# Side chains at the interface of a YncA minibinder

The target is YncA, an L-amino acid N-acyltransferase from Bacillales. Its site combines an arginine-rich helix, a hydrophobic patch and a charged loop, and the binder is a helical protein of 70 residues.

Target sequence: MPAGYSIRRATVEDAAAVARVHVDSWRTTYRGIVPDTFLDGMSYADSEARLRRRLEQSSEKYAMFVAQDESGRIVGFADGGPIRKEDPDFDGELYAIYLLEAHQRRGLGRRLIRQVVGHLVQNGMHGMLIWALADNPACSFYAVMGGRPVRAGELEIGGVRFKEVGYGWSDLAGWLRAQGDVT

Starting binder sequence: MSEIEKLKEKIKKVVEEARAKGKSPREYTSELRSLYMLLPGKYFDEIEKYFKEEFGFDEEEIIRVLYSDD

Predicted complex (target, then binder):
Amino acid sequence: MPAGYSIRRATVEDAAAVARVHVDSWRTTYRGIVPDTFLDGMSYADSEARLRRRLEQSSEKYAMFVAQDESGRIVGFADGGPIRKEDPDFDGELYAIYLLEAHQRRGLGRRLIRQVVGHLVQNGMHGMLIWALADNPACSFYAVMGGRPVRAGELEIGGVRFKEVGYGWSDLAGWLRAQGDVT
Amino acid sequence: MSEIEKLKEKIKKVVEEARAKGKSPREYTSELRSLYMLLPGKYFDEIEKYFKEEFGFDEEEIIRVLYSDD
């Protein structure tokens, strides 16, 4: 385990802190990729309101996990559940994973993914996709984590169309066993 | 036309075009998601009502469309 961090299931009381991570991480990750006017227009309050709706209305198959530093500050999160766009090969999805920039490259991303995958497997899902902008530097991280680029798509953000890549894991239970206690 | 009414027009166009092609909400969620990332929270009840009344969306479809982050 990385020293000084913990990971736990999120509750609705975490919505404000998760919103800060979401907005701040978008602004560092997508600066120079997504229009500045879109990034600057993001709102912590609106992001929090949206996250509260997800956390309050989520099905048992949905879960969000948060990473906390030694002071208890939330520095990252990931969530997942049933696949959003029906797919013949994948029944689950990692909806989002974000870490504040200063807390990246410390093994937290792997730990967050492992928690989400554990939840998906426990709830009967066998594979998962994550969608990322093709220019997102996180694509290399998904590949290192064992994801394969198996789908293509497009997304409009701030009036601009972007290519997306869907990274897939076809055997979540097997992936989870291979992770073991290697951290 | 108000900001929320302009958004409803964009939503209607996306949904109607997708339905004309035989697509389900699962097949056009991402096209709608970028329209909602900047939606002020004060409009959430109104937009949910619009989806339910205009297009017949159920609760799972609304969560998938409105509240699923990237």

None of these binders has been made or assayed, so every structure and outcome is a computed prediction. Each mutant is compared with the parent sequence, meaning the best design up to that point. Swaps are always in the binder, and target residues are identified as such.

## Helix 2, the central loop and neighbouring helices

Arg33, in helix 2, sits near the like-charged target Arg84. What does tyrosine in place of Arg33 do?

Prediction: The mutant is a poorer predicted binder, with no reliable placement on the target. Removing an apparent repulsion is not enough here, and the contacts do not explain why.

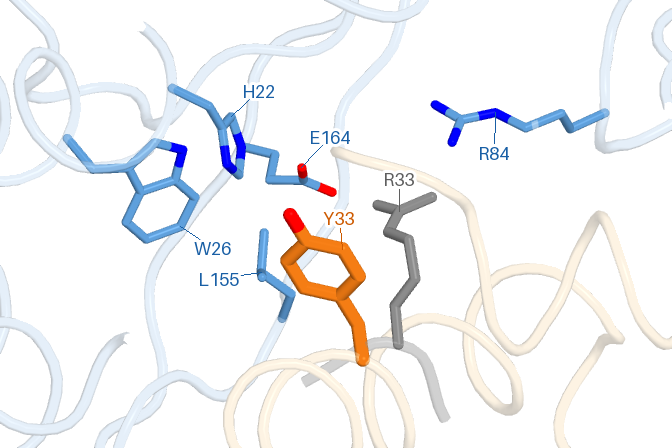
Tyrosine (orange) in place of Arg33 (gray), with target residues in blue, including His22, Trp26 and Arg84. Only one of the repeated predictions is pictured each time, with dashes for its possible hydrogen bonds; only those that persist from model to model count as bonds in the text.

Met37 rests on target Trp26 and Phe38, while Tyr67 lies against target Arg50, Arg53 and Arg54, hydrogen bonding to the latter two. What follows from serine in place of Met37 and glutamine in place of Tyr67?

Prediction: This is a much poorer predicted binder, and its position is uncertain. Both swaps replace broad packing surfaces with smaller polar groups, a likely cost that cannot be divided between them.

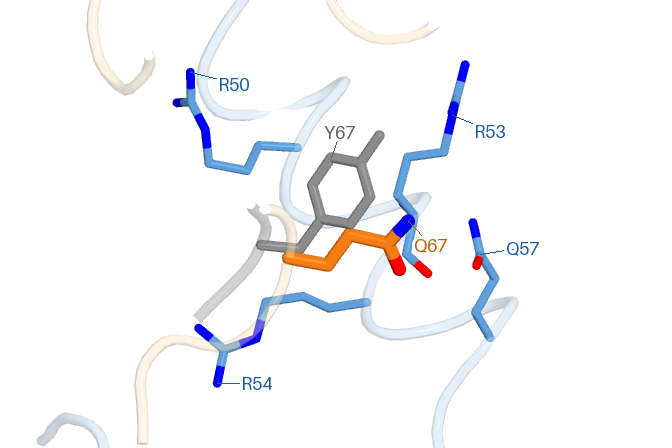
Glutamine in place of Tyr67, overlaid on the parent's pose beside target Arg50, Arg53 and Arg54.

Pro40 grazes target Asp46, and Glu48 forms a salt bridge with target Arg53. How does the binder fare with asparagine in place of Pro40 and tryptophan in place of Glu48?

Prediction: It becomes a poorer predicted binder, without a dependable pose. The lost charge pair may be responsible, or the loop may loosen without proline's ring.

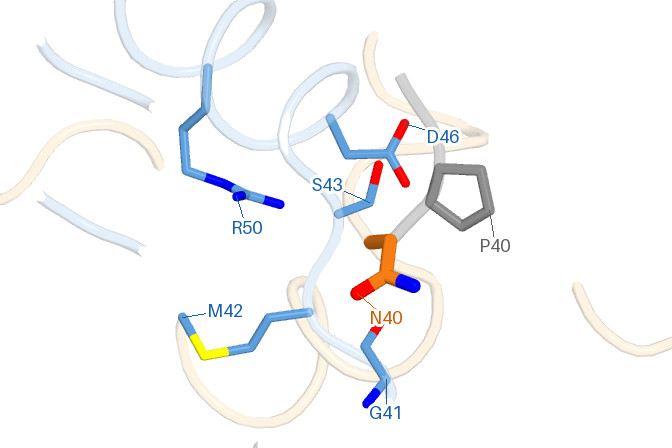
Asparagine in place of Pro40, overlaid on the parent's pose near target Asp46 and Arg50.

Leu39, in the central loop, hydrogen bonds to target Arg50 through its backbone. What happens with phenylalanine in place of Leu39?

Prediction: A poorer predicted binder results, with no clear docking position. A backbone bond needs no particular side chain, so the ring may act indirectly, by altering the loop's shape.

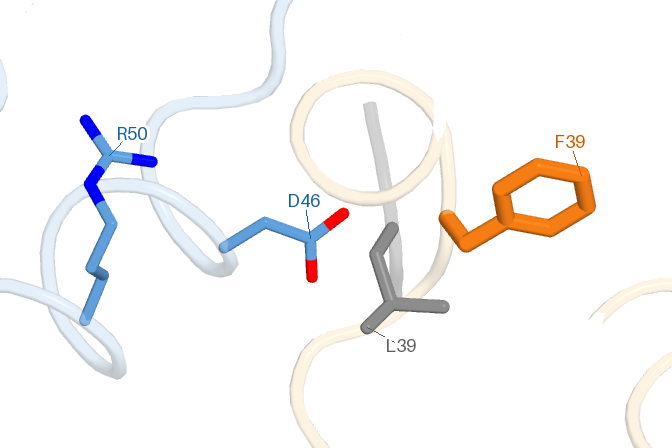
Phenylalanine in place of Leu39, with target Asp46 and Arg50.

Met37 contacts target Trp26 and Phe38, and Asp45 pairs with target Arg53. What is the effect of leucine in place of Met37 plus alanine in place of Asp45?

Prediction: The pair makes a poorer predicted binder whose contacts are unresolved. Alanine cannot keep the salt bridge, and branched leucine may fit the aromatic rings less well than flexible methionine.

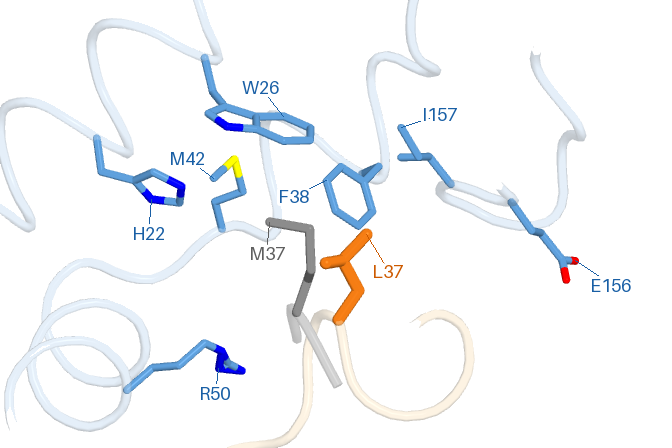
Leucine in place of Met37, with target residues including Trp26, Phe38 and Ile157.

Arg33 lies near target Arg84, and the Leu39 backbone bonds to target Arg50. What about asparagine in place of Arg33 with tyrosine in place of Leu39?

Prediction: This mutant is a far poorer predicted binder and cannot be placed with confidence. As with phenylalanine, a ring at position 39 may disturb the loop, although the Arg33 swap could contribute.

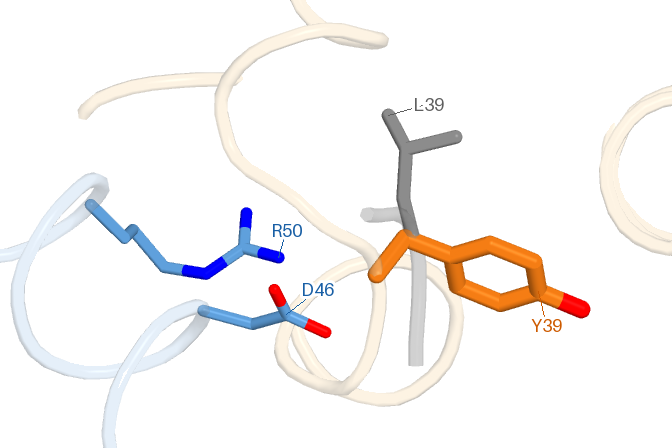
Tyrosine in place of Leu39, with target Asp46 and Arg50.

## Contacts around target Arg84 and Arg53

Arg26 leans on target Arg84 and Glu86, and Arg64 also meets target Arg84. What comes of lysine in place of both Arg26 and Arg64?

Prediction: The result is a much poorer predicted binder with no settled pose. Charge is unchanged, which suggests that arginine's reach or its flat guanidinium group matters at one or both positions.

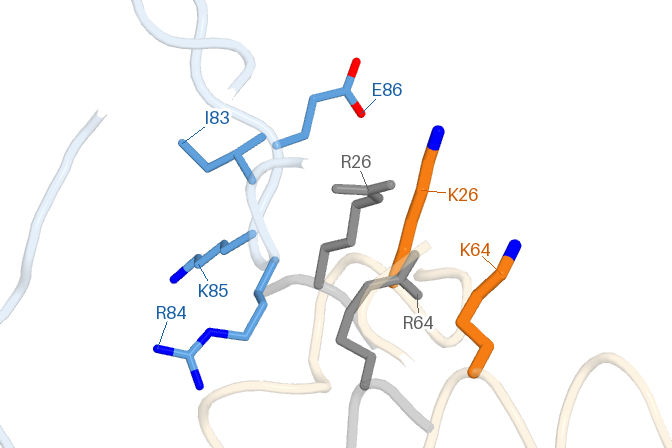
Lysines in place of Arg26 and Arg64, with target Ile83, Arg84, Lys85 and Glu86.

Glu48 pairs with target Arg53. Asp70 pairs with target Arg84, and its backbone bonds to target His22 and Tyr98. How does tyrosine in place of both Glu48 and Asp70 compare?

Prediction: It gives a poorer predicted binder of uncertain placement. Neutral rings cannot form salt bridges, so the binder probably complements this positively charged surface less well.

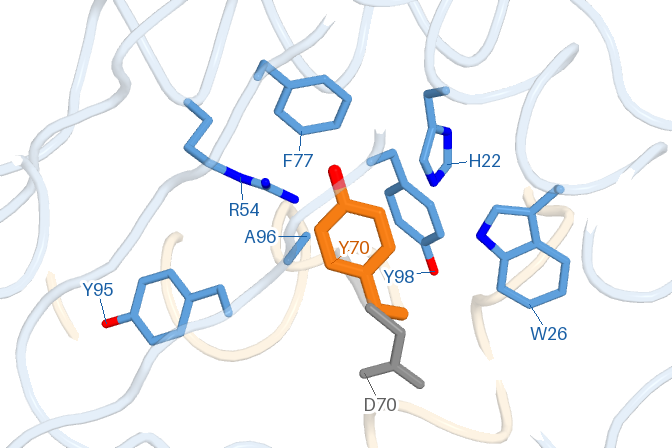
Tyrosine in place of Asp70, with target residues including His22, Trp26 and Tyr98.

Leu66 only brushes target Arg50, while Glu48 has its salt bridge to target Arg53. What do lysine in place of Glu48 and tyrosine in place of Leu66 do?

Prediction: They produce a far poorer predicted binder, lacking a trustworthy pose. Lysine would turn attraction to target Arg53 into repulsion, though the tyrosine's share is unknown.

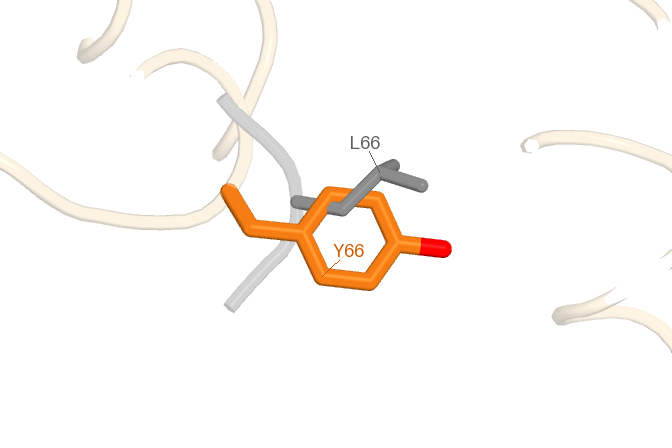
Tyrosine in place of Leu66, overlaid on the parent's pose, with no target residue near enough to draw.

Ser68, in the binder's tail, rests against target Arg84. What if threonine in place of Ser68 accompanies tyrosine in place of Glu48, the partner of target Arg53?

Prediction: The combination is a poorer predicted binder, and its interface is unresolved. Every mutant lacking Glu48 so far loses ground, which points to that salt bridge, but none changes Glu48 alone.

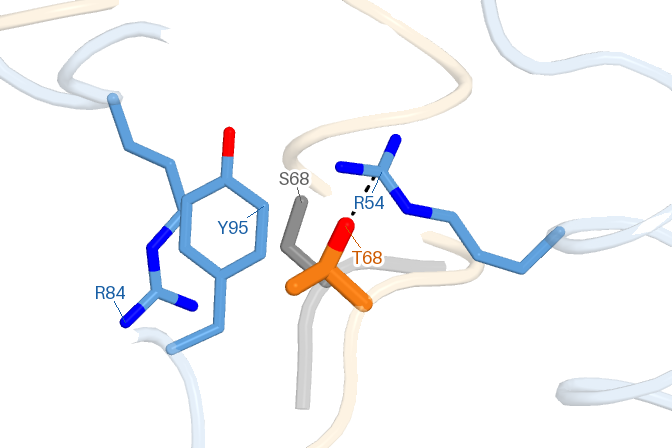
Threonine in place of Ser68, with target Arg54, Arg84 and Tyr95.

## The start of helix 3

Phe44 lies across target Ala49, Arg50 and Arg53, and Arg33 neighbours target Arg84. What is expected from glutamine in place of Arg33 and proline in place of Phe44?

Prediction: A much poorer predicted binder emerges, with no reliable pose. Proline lacks the backbone hydrogen that helices use for bonding and may distort helix 3, on top of any cost from losing Arg33.

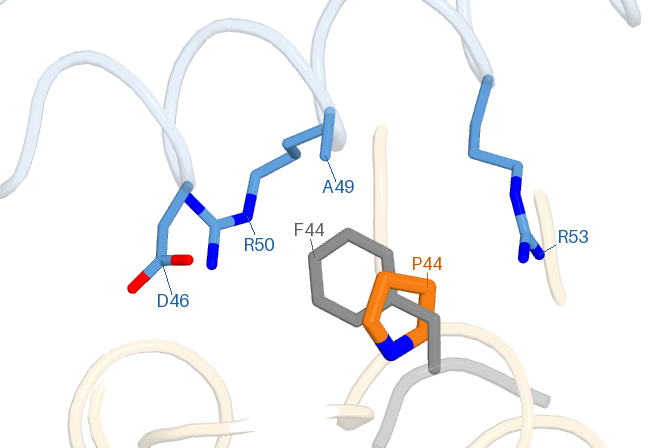
Proline in place of Phe44, overlaid on the parent's pose near target Ala49, Arg50 and Arg53.

On that same surface of target Ala49, Arg50 and Arg53, what does leucine in place of Phe44 do by itself?

Prediction: The mutant is about as good a predicted binder as the parent sequence, which is retained. Leucine reaches the same target residues, so a hydrophobic side chain seems sufficient without an aromatic ring.

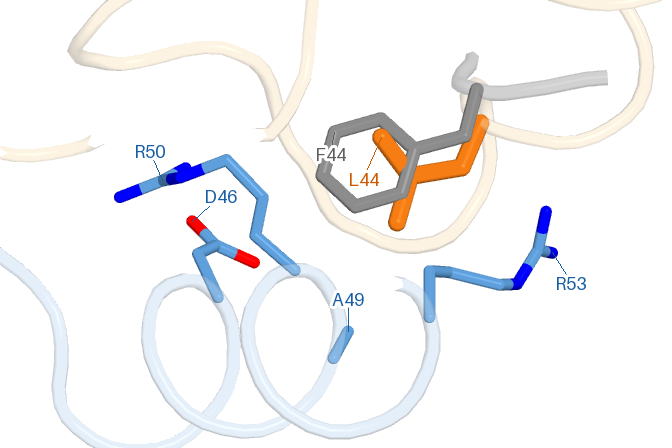
Leucine in place of Phe44, with target Asp46, Ala49, Arg50 and Arg53.

The binder's Gly41 makes a backbone hydrogen bond to target Asp46. How does alanine in place of Gly41 fare?

Prediction: This is a far better predicted binder, and it becomes the parent sequence. Alanine keeps the hydrogen bond and adds packing against target Asp46. It also favors helical structure more than glycine does, so it may steady the backbone that makes the bond.

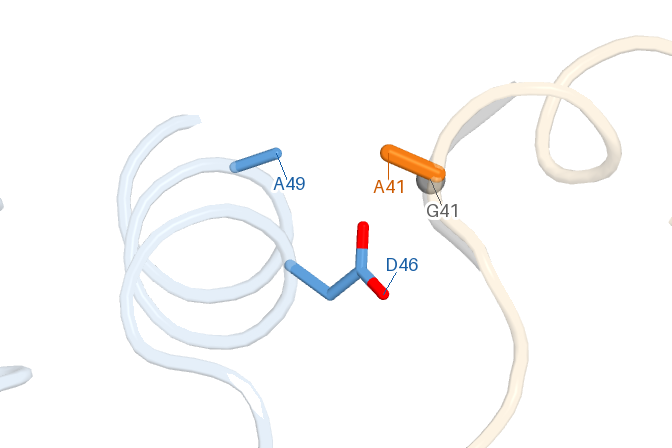
Alanine in place of the binder's Gly41, with target Asp46 and Ala49.

## Helix 2, the central loop and the C-terminal end

Tyr36 bonds through its backbone to target Arg50, which Leu66 lightly touches. What happens with histidine in place of Tyr36 and glutamate in place of Leu66?

Prediction: The mutant is a poorer predicted binder. His36 keeps the backbone bond and adds packing and hydrogen bonding to target Arg50, while Glu66 pairs with target Arg53. However, the binder shifts, and Tyr67 loses its packing on target Arg50 and its hydrogen bond to target Arg53. The new contacts may be worth less than those displaced.

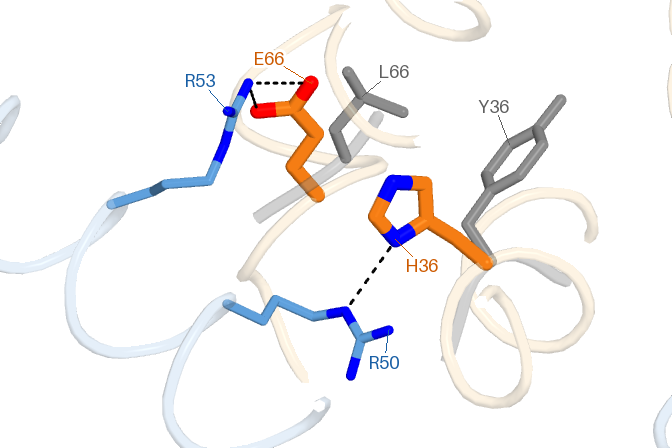
Histidine in place of Tyr36 and glutamate in place of Leu66, with target Arg50 and Arg53.

In the current parent sequence, Ser30 skims target Lys85, while Ser68 hydrogen bonds to target Arg54 and rests on target Arg84. What follows from threonine in place of both Ser30 and Ser68?

Prediction: Together they make a better predicted binder, and both are carried forward. Thr30 stays at the margin. Thr68 keeps serine's contacts, adding packing on target Arg54 and Tyr95 and a backbone bond to target Arg84. Its extra methyl group plausibly fills space there, although neither swap is tested alone. The earlier Thr68 mutant may have suffered from losing Glu48.

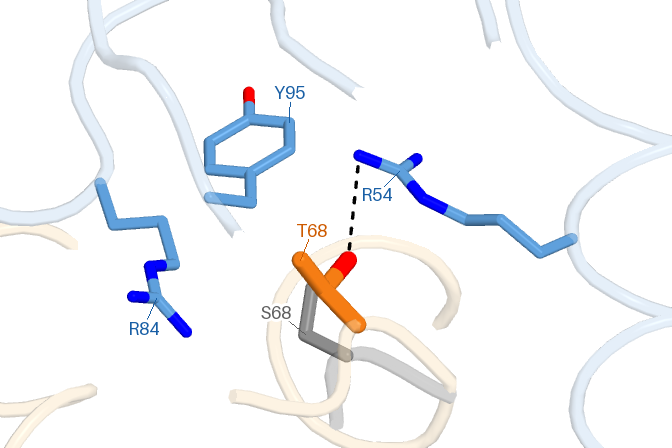
Threonine in place of Ser68, beside target Arg54, Arg84 and Tyr95.

Leu38 nestles against the target's Phe38, Gly41 and Met42. What is the effect of aspartate in place of Leu38?

Prediction: The swap yields a much poorer predicted binder. Of those contacts, aspartate keeps only target Phe38, and elsewhere Tyr36 loses its backbone bond to target Arg50. A short, charged side chain probably covers this hydrophobic patch badly and pays a price for shedding water.

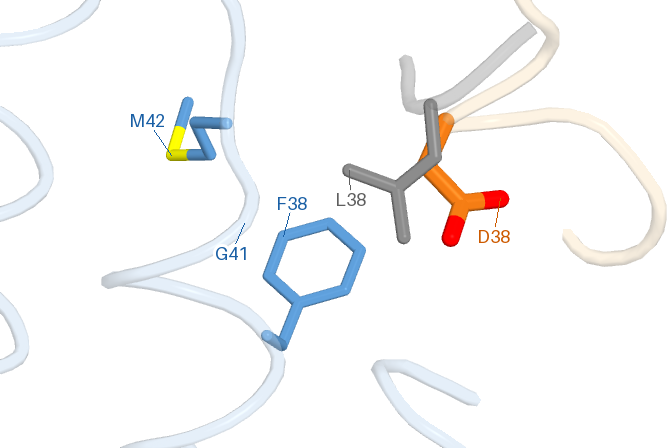
Aspartate in place of Leu38, with the target's Phe38, Gly41 and Met42.

Asp69 now lies against target His22 and Arg50, forming a salt bridge with the latter, and the Tyr36 backbone bonds to that same arginine. What do leucine in place of Tyr36 and valine in place of Asp69 do?

Prediction: They give a better predicted binder, which becomes the parent sequence. Leu36 hardly meets target Arg50, while Val69 gives up the salt bridge and packs against target His22, Arg50 and Leu51. The binder's Met37 also trades target Trp26 for target Leu155 and Ile157. Nonpolar packing may outweigh the lost polar bonds, but neither swap can be credited alone.

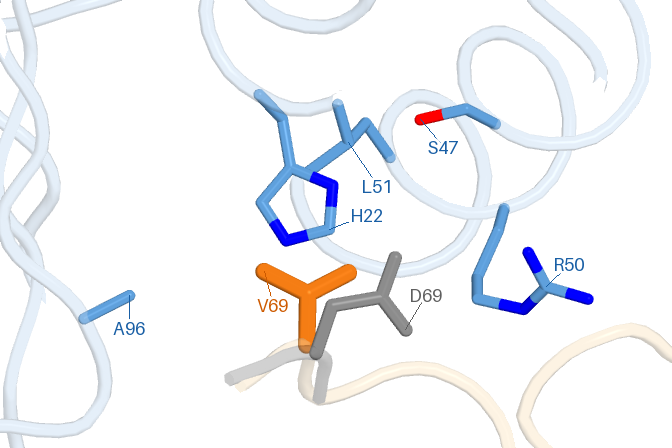
Valine in place of Asp69, with target residues including His22, Arg50 and Leu51.

Leu38 covers target Phe38 and Met42, and Pro40 just reaches target Asp46. How do arginine in place of Leu38 and isoleucine in place of Pro40 compare?

Prediction: This mutant is a far poorer predicted binder, with no dependable placement. As with aspartate, charge at position 38 probably suits the hydrophobic patch badly, and losing proline may also relax the loop.

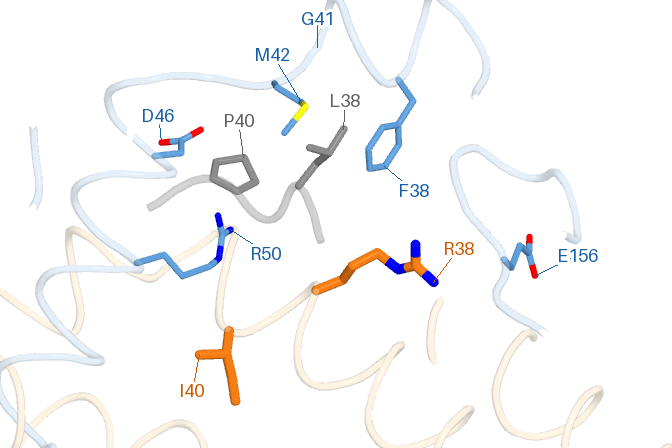
Arginine in place of Leu38 and isoleucine in place of Pro40, overlaid on the parent's pose near target Phe38, Met42 and Asp46.

## The whole interface

The best design overall carries Thr30, Leu36, Ala41, Thr68 and Val69. It is a far better predicted binder than the starting design, and its interface is modelled with confidence.

Final binder sequence: MSEIEKLKEKIKKVVEEARAKGKSPREYTTELRSLLMLLPAKYFDEIEKYFKEEFGFDEEEIIRVLYTVD

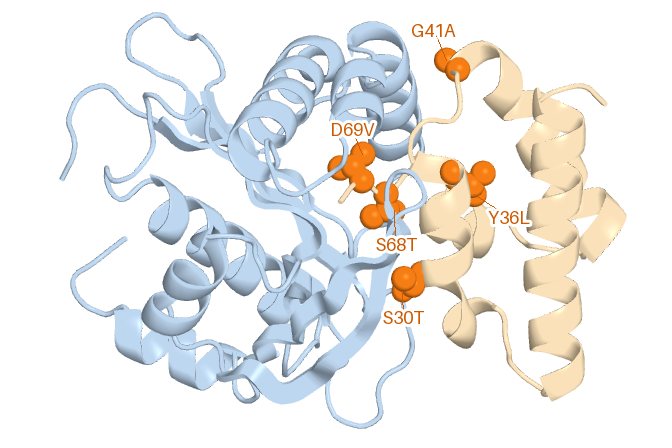
The final complex, with the target pale blue, the binder pale orange and side chains that differ from the start as orange spheres.

Along the target's arginine-rich helix, the predictions favor alanine at binder position 41, the only swap that helps in isolation, and a hydrophobic residue at 44, either phenylalanine or leucine. They also favor keeping Asp45, Glu48 and Tyr67 around target Arg53, although that evidence comes from paired swaps.

At the hydrophobic patch around target Phe38, they favor nonpolar Met37 and Leu38, with Leu39 in the adjoining loop. In the tail, the preferred combination is Thr68 for hydrogen bonding and packing, Val69 against target Leu51, and Asp70 paired with target Arg84. Near that target arginine, the binder's Arg26, Arg33 and Arg64 appear worth keeping despite their like charge.

The predictions weigh against charge at binder position 38, aromatic rings at 39, proline at 44 and removal of the acids facing target Arg53. They favor small additions of packing that leave the binder's overall position intact.